# Nanobody mutations at the surface of DYN3

An arginine sits in a loop of the target, yeast cytoplasmic dynein intermediate light chain DYN3, close to an arginine of the starting nanobody despite their like charges. Neighbouring loops and helices complete the site.

Target: MDNCNAWDKLLSQNESTINSTETATITAIIYSPSSKTLHQFINICFPEGSNSILDTTLINYATIGWTNDLKENYSVDVYTLIRNTDDALDLLKPFLQEHSSKVRWLILLDWTLNDQKLWLNELSYAFNKIKQLNDDNEFSVWCLNSGEILNLQRHTTVWQSVHIDFILQTLRSFCYFNDSSLFYICEDHTEEKREEAQRLKYQELLKHFCEDRDMKDHIEMVKRSEILIPKGCDSIGLIKTVDERFEPTEVKEQHFLARYMDFIPTIDKIREDRKTTSGIDLDKLYPLEVFKVNIQEELGKMFAKYRENSRI

Starting nanobody: QVQLQESGGGLVQPGGSLRLSCAASGFTFRSNTMYWVRQAPEKGLEWVSTISSFGGYTYYKESVKGRFTVSRDNAKNTLYLQMNSLKPEDAAQYYCATRNMHYTGDKFEYRGQGTQVTVSS

Modelled complex:
Amino acid sequence: MDNCNAWDKLLSQNESTINSTETATITAIIYSPSSKTLHQFINICFPEGSNSILDTTLINYATIGWTNDLKENYSVDVYTLIRNTDDALDLLKPFLQEHSSKVRWLILLDWTLNDQKLWLNELSYAFNKIKQLNDDNEFSVWCLNSGEILNLQRHTTVWQSVHIDFILQTLRSFCYFNDSSLFYICEDHTEEKREEAQRLKYQELLKHFCEDRDMKDHIEMVKRSEILIPKGCDSIGLIKTVDERFEPTEVKEQHFLARYMDFIPTIDKIREDRKTTSGIDLDKLYPLEVFKVNIQEELGKMFAKYRENSRI
Amino acid sequence: QVQLQESGGGLVQPGGSLRLSCAASGFTFRSNTMYWVRQAPEKGLEWVSTISSFGGYTYYKESVKGRFTVSRDNAKNTLYLQMNSLKPEDAAQYYCATRNMHYTGDKFEYRGQGTQVTVSS
Repeated sequence: MDNCNAWDKLLSQNESTINSTETATITAIIYSPSSKTLHQFINICFPEGSNSILDTTLINYATIGWTNDLKENYSVDVYTLIRNTDDALDLLKPFLQEHSSKVRWLILLDWTLNDQKLWLNELSYAFNKIKQLNDDNEFSVWCLNSGEILNLQRHTTVWQSVHIDFILQTLRSFCYFNDSSLFYICEDHTEEKREEAQRLKYQELLKHFCEDRDMKDHIEMVKRSEILIPKGCDSIGLIKTVDERFEPTEVKEQHFLARYMDFIPTIDKIREDRKTTSGIDLDKLYPLEVFKVNIQEELGKMFAKYRENSRI
Repeated sequence: QVQLQESGGGLVQPGGSLRLSCAASGFTFRSNTMYWVRQAPEKGLEWVSTISSFGGYTYYKESVKGRFTVSRDNAKNTLYLQMNSLKPEDAAQYYCATRNMHYTGDKFEYRGQGTQVTVSS
């Protein structure tokens, strides 16, 4: 009985008090291609995290409380991870082994990074790896800066609606077969009230996703830049309304990845200088197409890059 | 040149029915997804329904699902909208539309002059 000191007794009391006042705890992991994309997502969709998730480290952690519109209190454990190497998800392994609760994954894509060729492969790797690391997952894919879709035709002669639709049908098919939600984040900066209303909608959508609430009143499948498709709201037939020639079941097959990469105009860092055209500043957001992309060579480059980083 | 011409609008009582038609020319109709959109006075364009290029797949605005049926006849280059159980809120100028294959925006660049549907008295 005298083996406990006063500090151990205080810690016991604090733990009991915390447990008696706790509400439901949510674990969410934001998997981002960059620090910039992550901070944009937080500012738009998750402003409660703005003061806690600010640094540029590869992994970050914060506990954030919120109260929903039903006056229910939640404690949200938020992990953020920047995917800059092939092994980034493995850094979460020790933490995930200590938790047996459901994990909500927010997998970010960004239309401004000119990496659309890589999206299908990155999603396939991420979903497969996550399912190996954790048994109880809820998936969502969040495509930031989708307003860039509206500008692609202006800034190149290469991007056409068939490319935008092919990406969309591919992402929808992937999410459909992997039981994932798909959300495009588009902001109209020209009207402050409209921008604010859009942000409130995305914030509500995030809370409903994390709280396992119904999201069926947030469906948008027609406006290309504003797509909102909660898990369970899509179908093969709905995907084919975009272009009936697209075969959603092919997205699951290995040969489709090469076809996907062959169709997408975005290429590696090789680009033509566009500074000679009329002062249009396109040198970083819309790289010019590299002509005659060799599919096997590009796959080999991508797999070699992943193998090098994953330490075969 | 893309031409779309709507017809079949008119005045109908609540609960009534109308069938709209859209004659298309100047493009390969059977290769294009087609849309019905509508515009009420002092409101923006509102999407109503979608039908895929061969007619195998359809999609409807929730408020018209079960009441409206979109169809197409690719041999006649004609799009149809069967509207049943019409409500006052369905009153609008109705347009058939398609999208430019080279334009990536959200707007429907090609549409006809429209046909008026009025639901009253």

All structures and effects on binding here are a prediction model's plausible guesses, not measurements. Numbering is sequential along each chain and follows no antibody scheme.

## T50R/Y103S

Q: What happens with arginine at binder position 50 in CDR2 and serine at 103 in CDR3?

A: The mutant ranks far worse than the start and is dropped. Binder T50 grazed target T241, while Y103 lay against target Q153 and hydrogen-bonded through its backbone to R224. No reliable pose emerges, so added bulk and the lost ring are both suspects.

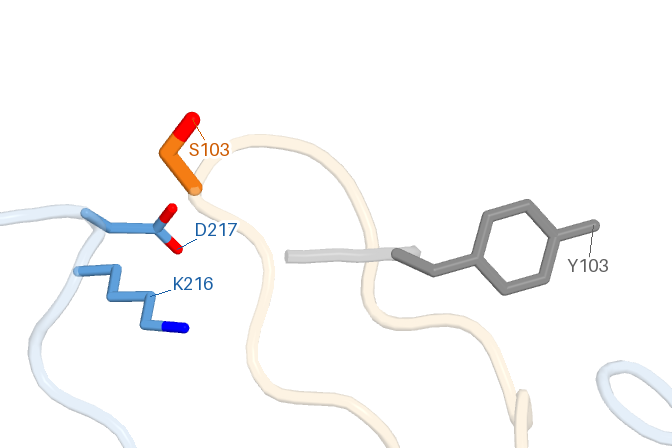
Y103S near target K216 and D217, with the old binder overlaid on the new pose (old side chain gray, new orange, target residues blue). Dashes in these pictures mark polar contacts in a single prediction; the text follows the consensus of the predictions, so the two can differ.

## T58N/H102D

Q: How does asparagine in CDR2 fare alongside aspartate in CDR3?

A: The pair is predicted to impair binding, so the start stays. Both positions keep their contacts, but binder N100 loses its backbone bond to target S161, and binder T104 and D106 stop packing against target I149 and L150. CDR3 may sit less snugly.

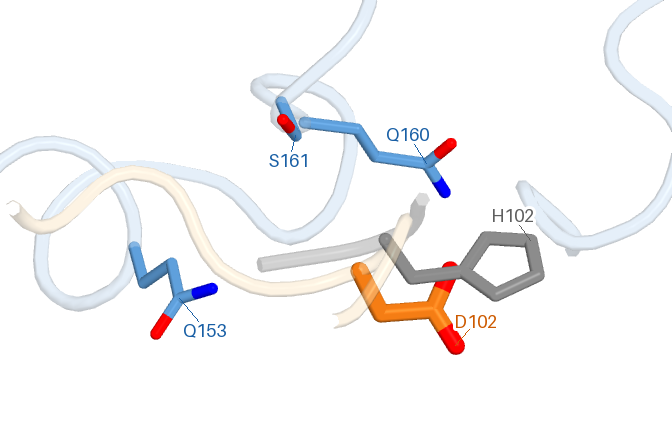
H102D with target Q153, Q160 and S161.

## M101N

Q: Does it matter if CDR3's methionine becomes a polar asparagine?

A: The ranking hardly moves, and the start is retained. Either residue bonds to target S161 through its backbone, which may explain the tolerance. Elsewhere, CDR3 loses contacts while binder F54 reaches target Q296, L299 and F303.

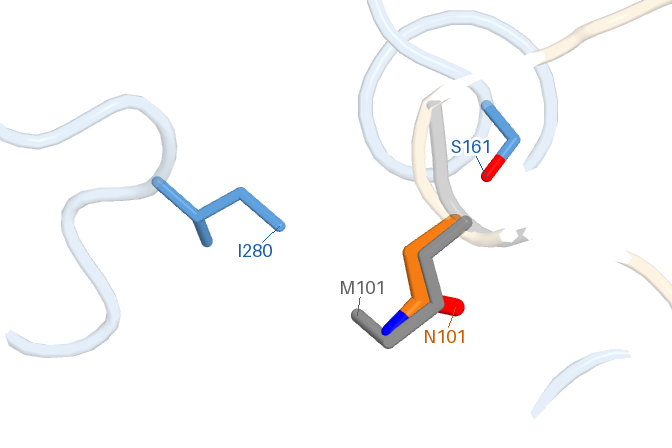
M101N near target S161 and I280, with the old binder overlaid on the new pose.

## M101N/H102R

Q: What if that asparagine comes with an arginine next door?

A: This mutant ranks slightly better and becomes the best design so far. Binder N101 keeps the bonds to target S161, while position 102 trades a backbone bond to target Q153 for a side-chain bond to T277. Since M101N alone was neutral, arginine's longer reach probably supplies the gain.

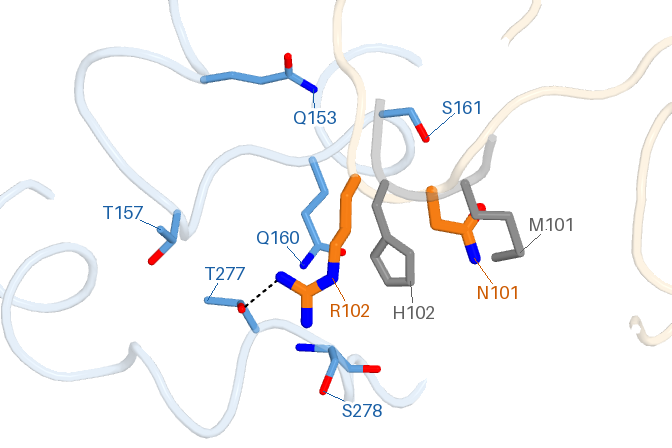
M101N/H102R with target Q153, S161 and T277.

## F54S

Q: What follows when CDR2's phenylalanine shrinks to serine?

A: A stronger binder is expected, and the mutation is kept. The ring rested against target E244 and R245. Serine preserves the backbone bond to E244 and adds its hydroxyl, and binder S53 now bonds there too. Small hydrogen-bond donors seem to suit this carboxylate better than a hydrophobic ring.

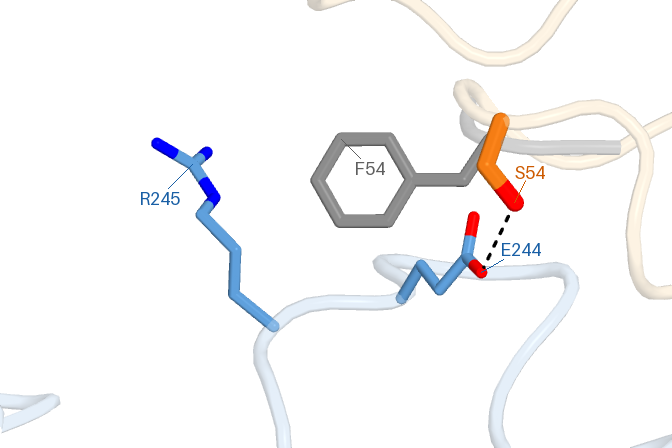
F54S with target E244 and R245.

## Y59F/N100A

Q: What does removing a CDR2 hydroxyl and a CDR3 amide do?

A: It is predicted to impair binding greatly, and neither mutation is kept. Binder F59 still covers target M221, V222 and L238, but A100 loses the backbone bond to target S161. Bonds from binder T33 to target V242 and binder Y103 to target R224 also go, although binder R102 gains contacts. Either mutation could be responsible.

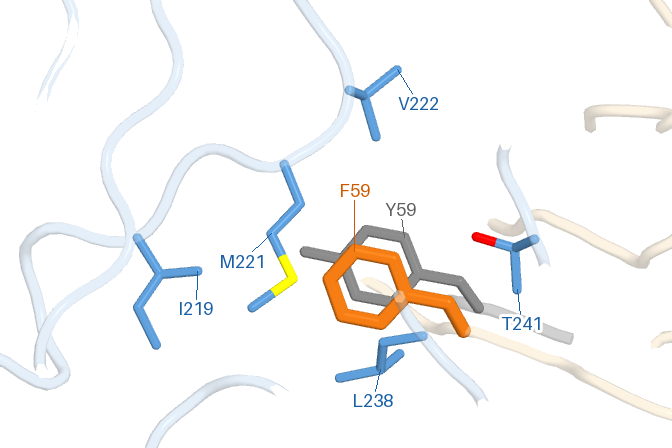
Y59F with target M221, V222 and L238.

## N100A/Y103H

Q: How does the same alanine fare with histidine further along CDR3?

A: The mutant ranks worse and is set aside. Binder positions 100 and 103 keep their backbone bonds to target S161 and R224, respectively. Binder R99 shifts its packing from target R224 to V222, and binder D106 loses its bond to target S225's backbone. These shifts do not clearly explain the decline.

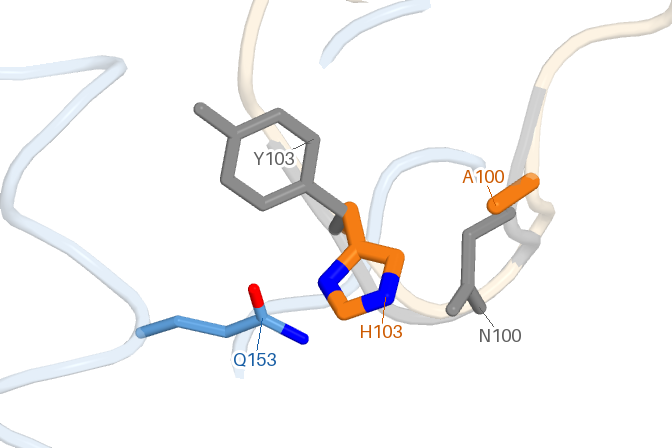
N100A/Y103H with target Q153.

## R99T

Q: What if threonine replaces the CDR3 arginine beside target R224?

A: The mutant is expected to be a far weaker binder and is discarded. Binder R99 lay against R224 and hydrogen-bonded to the backbone of target V222. With threonine, no dependable pose is found, suggesting that those contacts outweigh the charge repulsion.

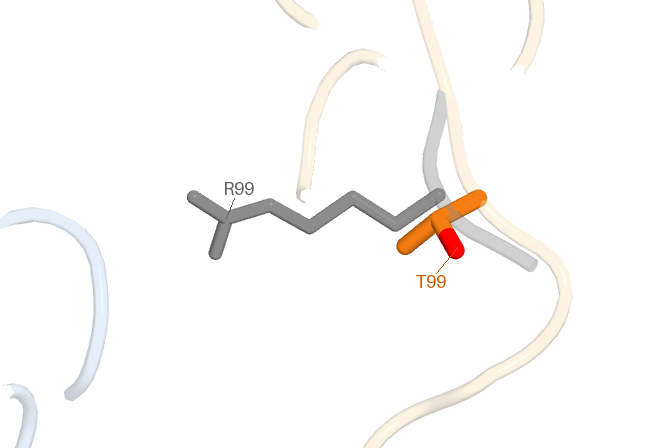
R99T, with the old binder overlaid on the new pose.

## S52N/S54R

Q: How do asparagine and arginine perform in place of CDR2 serines?

A: They rank far worse, so the serines stay. Both hydroxyls bonded to target E244, and the mutant cannot be placed with confidence. Larger side chains may crowd this spot despite arginine's complementary charge, though neither is tested alone.

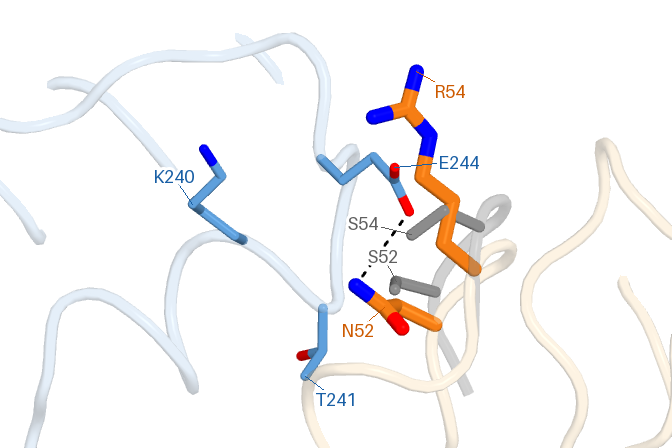
S52N/S54R with target K240, T241 and E244.

## N100G/K107E

Q: What comes of a glycine and a charge reversal in CDR3?

A: Binding is predicted to improve, and both mutations carry forward. Binder K107 had no lasting contact, whereas E107 lies against target K223, bonds to R224's backbone and forms a salt bridge with its side chain. Binder G100 keeps the backbone bond to target S161, and binder Y103 takes over from T104 against target I149. The charge pairing is a plausible cause, but glycine's flexibility may contribute.

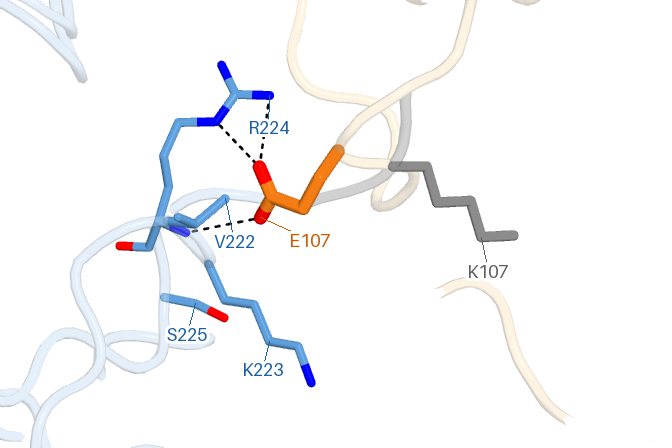
K107E with target K223, R224 and S225.

## S54K/Y103L

Q: Where does lysine in CDR2 with leucine in CDR3 rank?

A: It ranks slightly worse than the best design so far, which stands. Binder K54 keeps the backbone bond to target E244, but the hydroxyl bond and binder S53's bonds disappear. Binder L103 packs against target Q153, S161 and I164, where tyrosine covered I149, L150 and R224. The substitute packing may soften the loss.

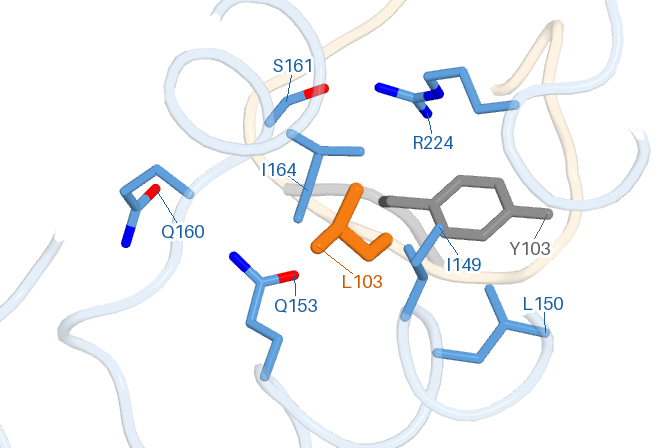
Y103L with target I149, L150, Q153, S161, I164 and R224.

## Y59W/E107K

Q: What if CDR2 takes a larger ring and CDR3 regains its lysine?

A: A much weaker binder is expected, and the pair is rejected. Binder Y59 covered target M221, V222 and L238, and E107 paired with target R224. The mutant has no trustworthy pose. Earlier designs had one with K107, so tryptophan's bulk may share the blame.

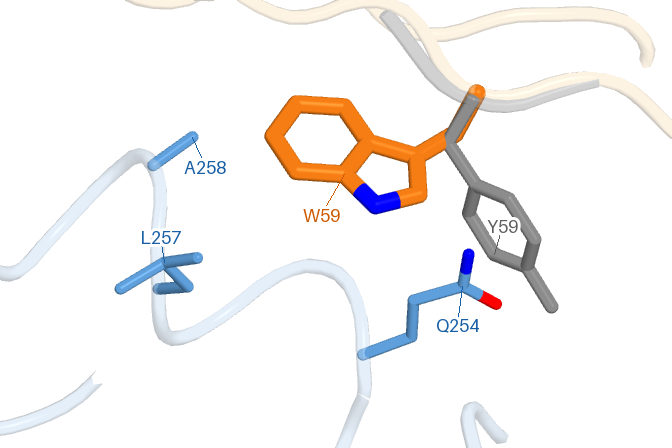
Y59W near target Q254, L257 and A258, with the old binder overlaid on the new pose.

## G55Y

Q: What does a tyrosine do in place of a CDR2 glycine?

A: Predicted binding is about the same, and glycine stays. Glycine only brushed target E244, while tyrosine packs against it and adds a backbone bond. Binder S53 loses its own backbone bond there, perhaps cancelling the benefit.

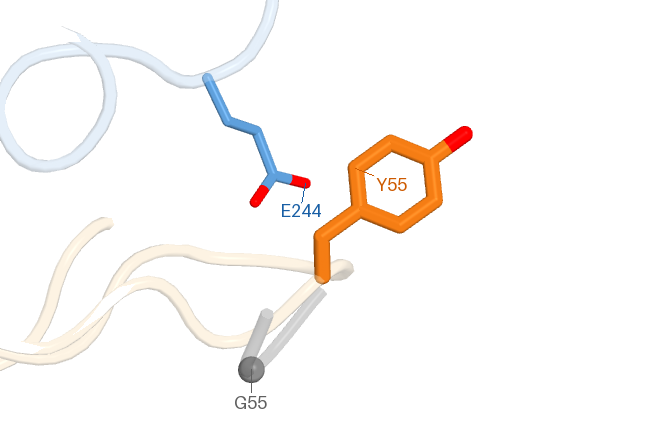
G55Y with target E244.

## T33N

Q: How does an amide compare with a hydroxyl in CDR1?

A: They rank about level, so threonine remains. Both hydrogen-bond to the backbone of target T241 and V242, and either small polar side chain apparently serves.

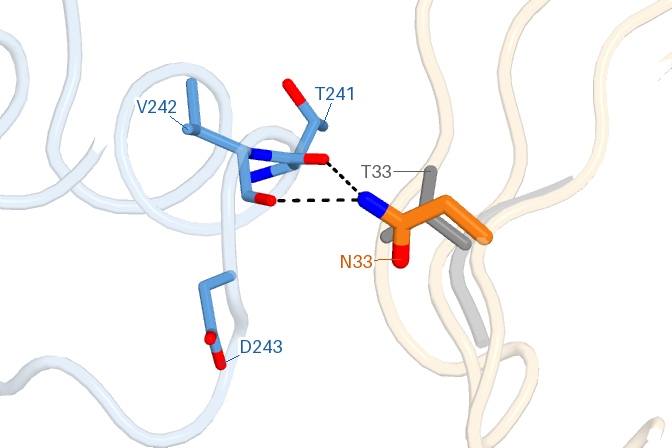
T33N with target T241, V242 and D243.

## S52N/E107K

Q: What happens when the CDR2 asparagine is paired with the CDR3 lysine?

A: This combination ranks far worse and is not adopted. It replaces the binder hydroxyl that bonded to target E244 and the carboxylate that paired with target R224, and no convincing pose results. Each mutation appears only in such poorly ranked pairs, so their effects cannot be separated.

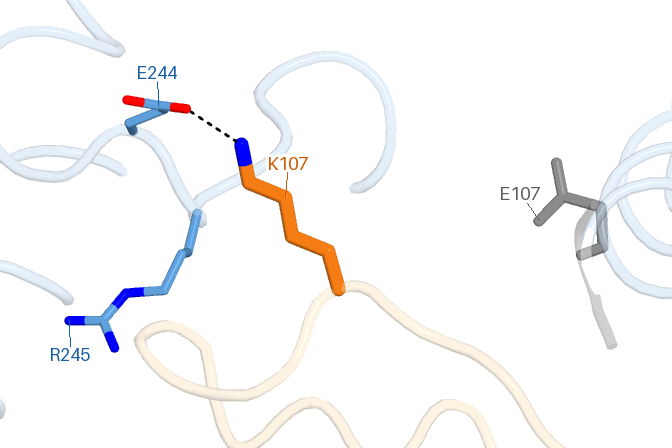
E107K near target E244 and R245, with the old binder overlaid on the new pose.

## F54S/N100G/M101N/H102R/K107E

The overall best design carries these mutations. It ranks far better than the start, and its interface is predicted with confidence.

Final nanobody: QVQLQESGGGLVQPGGSLRLSCAASGFTFRSNTMYWVRQAPEKGLEWVSTISSSGGYTYYKESVKGRFTVSRDNAKNTLYLQMNSLKPEDAAQYYCATRGNRYTGDEFEYRGQGTQVTVSS

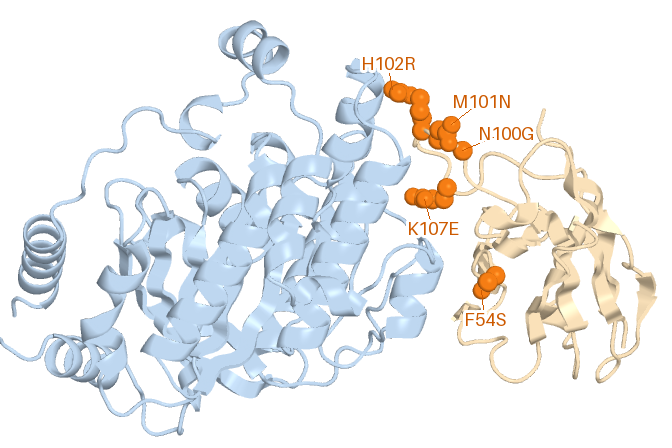
The final complex, with the target pale blue, the binder pale orange and side chains that differ from the start as orange spheres.

## What DYN3 wants from a binder

Around target R224, the predictions favor an acidic residue at binder position 107 and an arginine at 99 that reaches target V222's backbone. At target E244, they favor small hydroxyl side chains at binder positions 52 to 54.

Aromatic residues supply the packing: binder W47, Y59 and F108 around target V222, binder Y57 against target G237 and K240, and binder Y103 against target I149 and L150. Binder positions 100 to 103 hold target S161 through their backbone, with glycine at 100 and arginine at 102 in the best-ranked version. Binder position 33 accepts threonine or asparagine.

The clearest change to avoid is R99T. The predictions also disfavor mutants that enlarge binder T50 or S52, replace Y59 or Y103, or carry T58N, N100A, H102D or E107K, although that evidence comes only from paired mutations.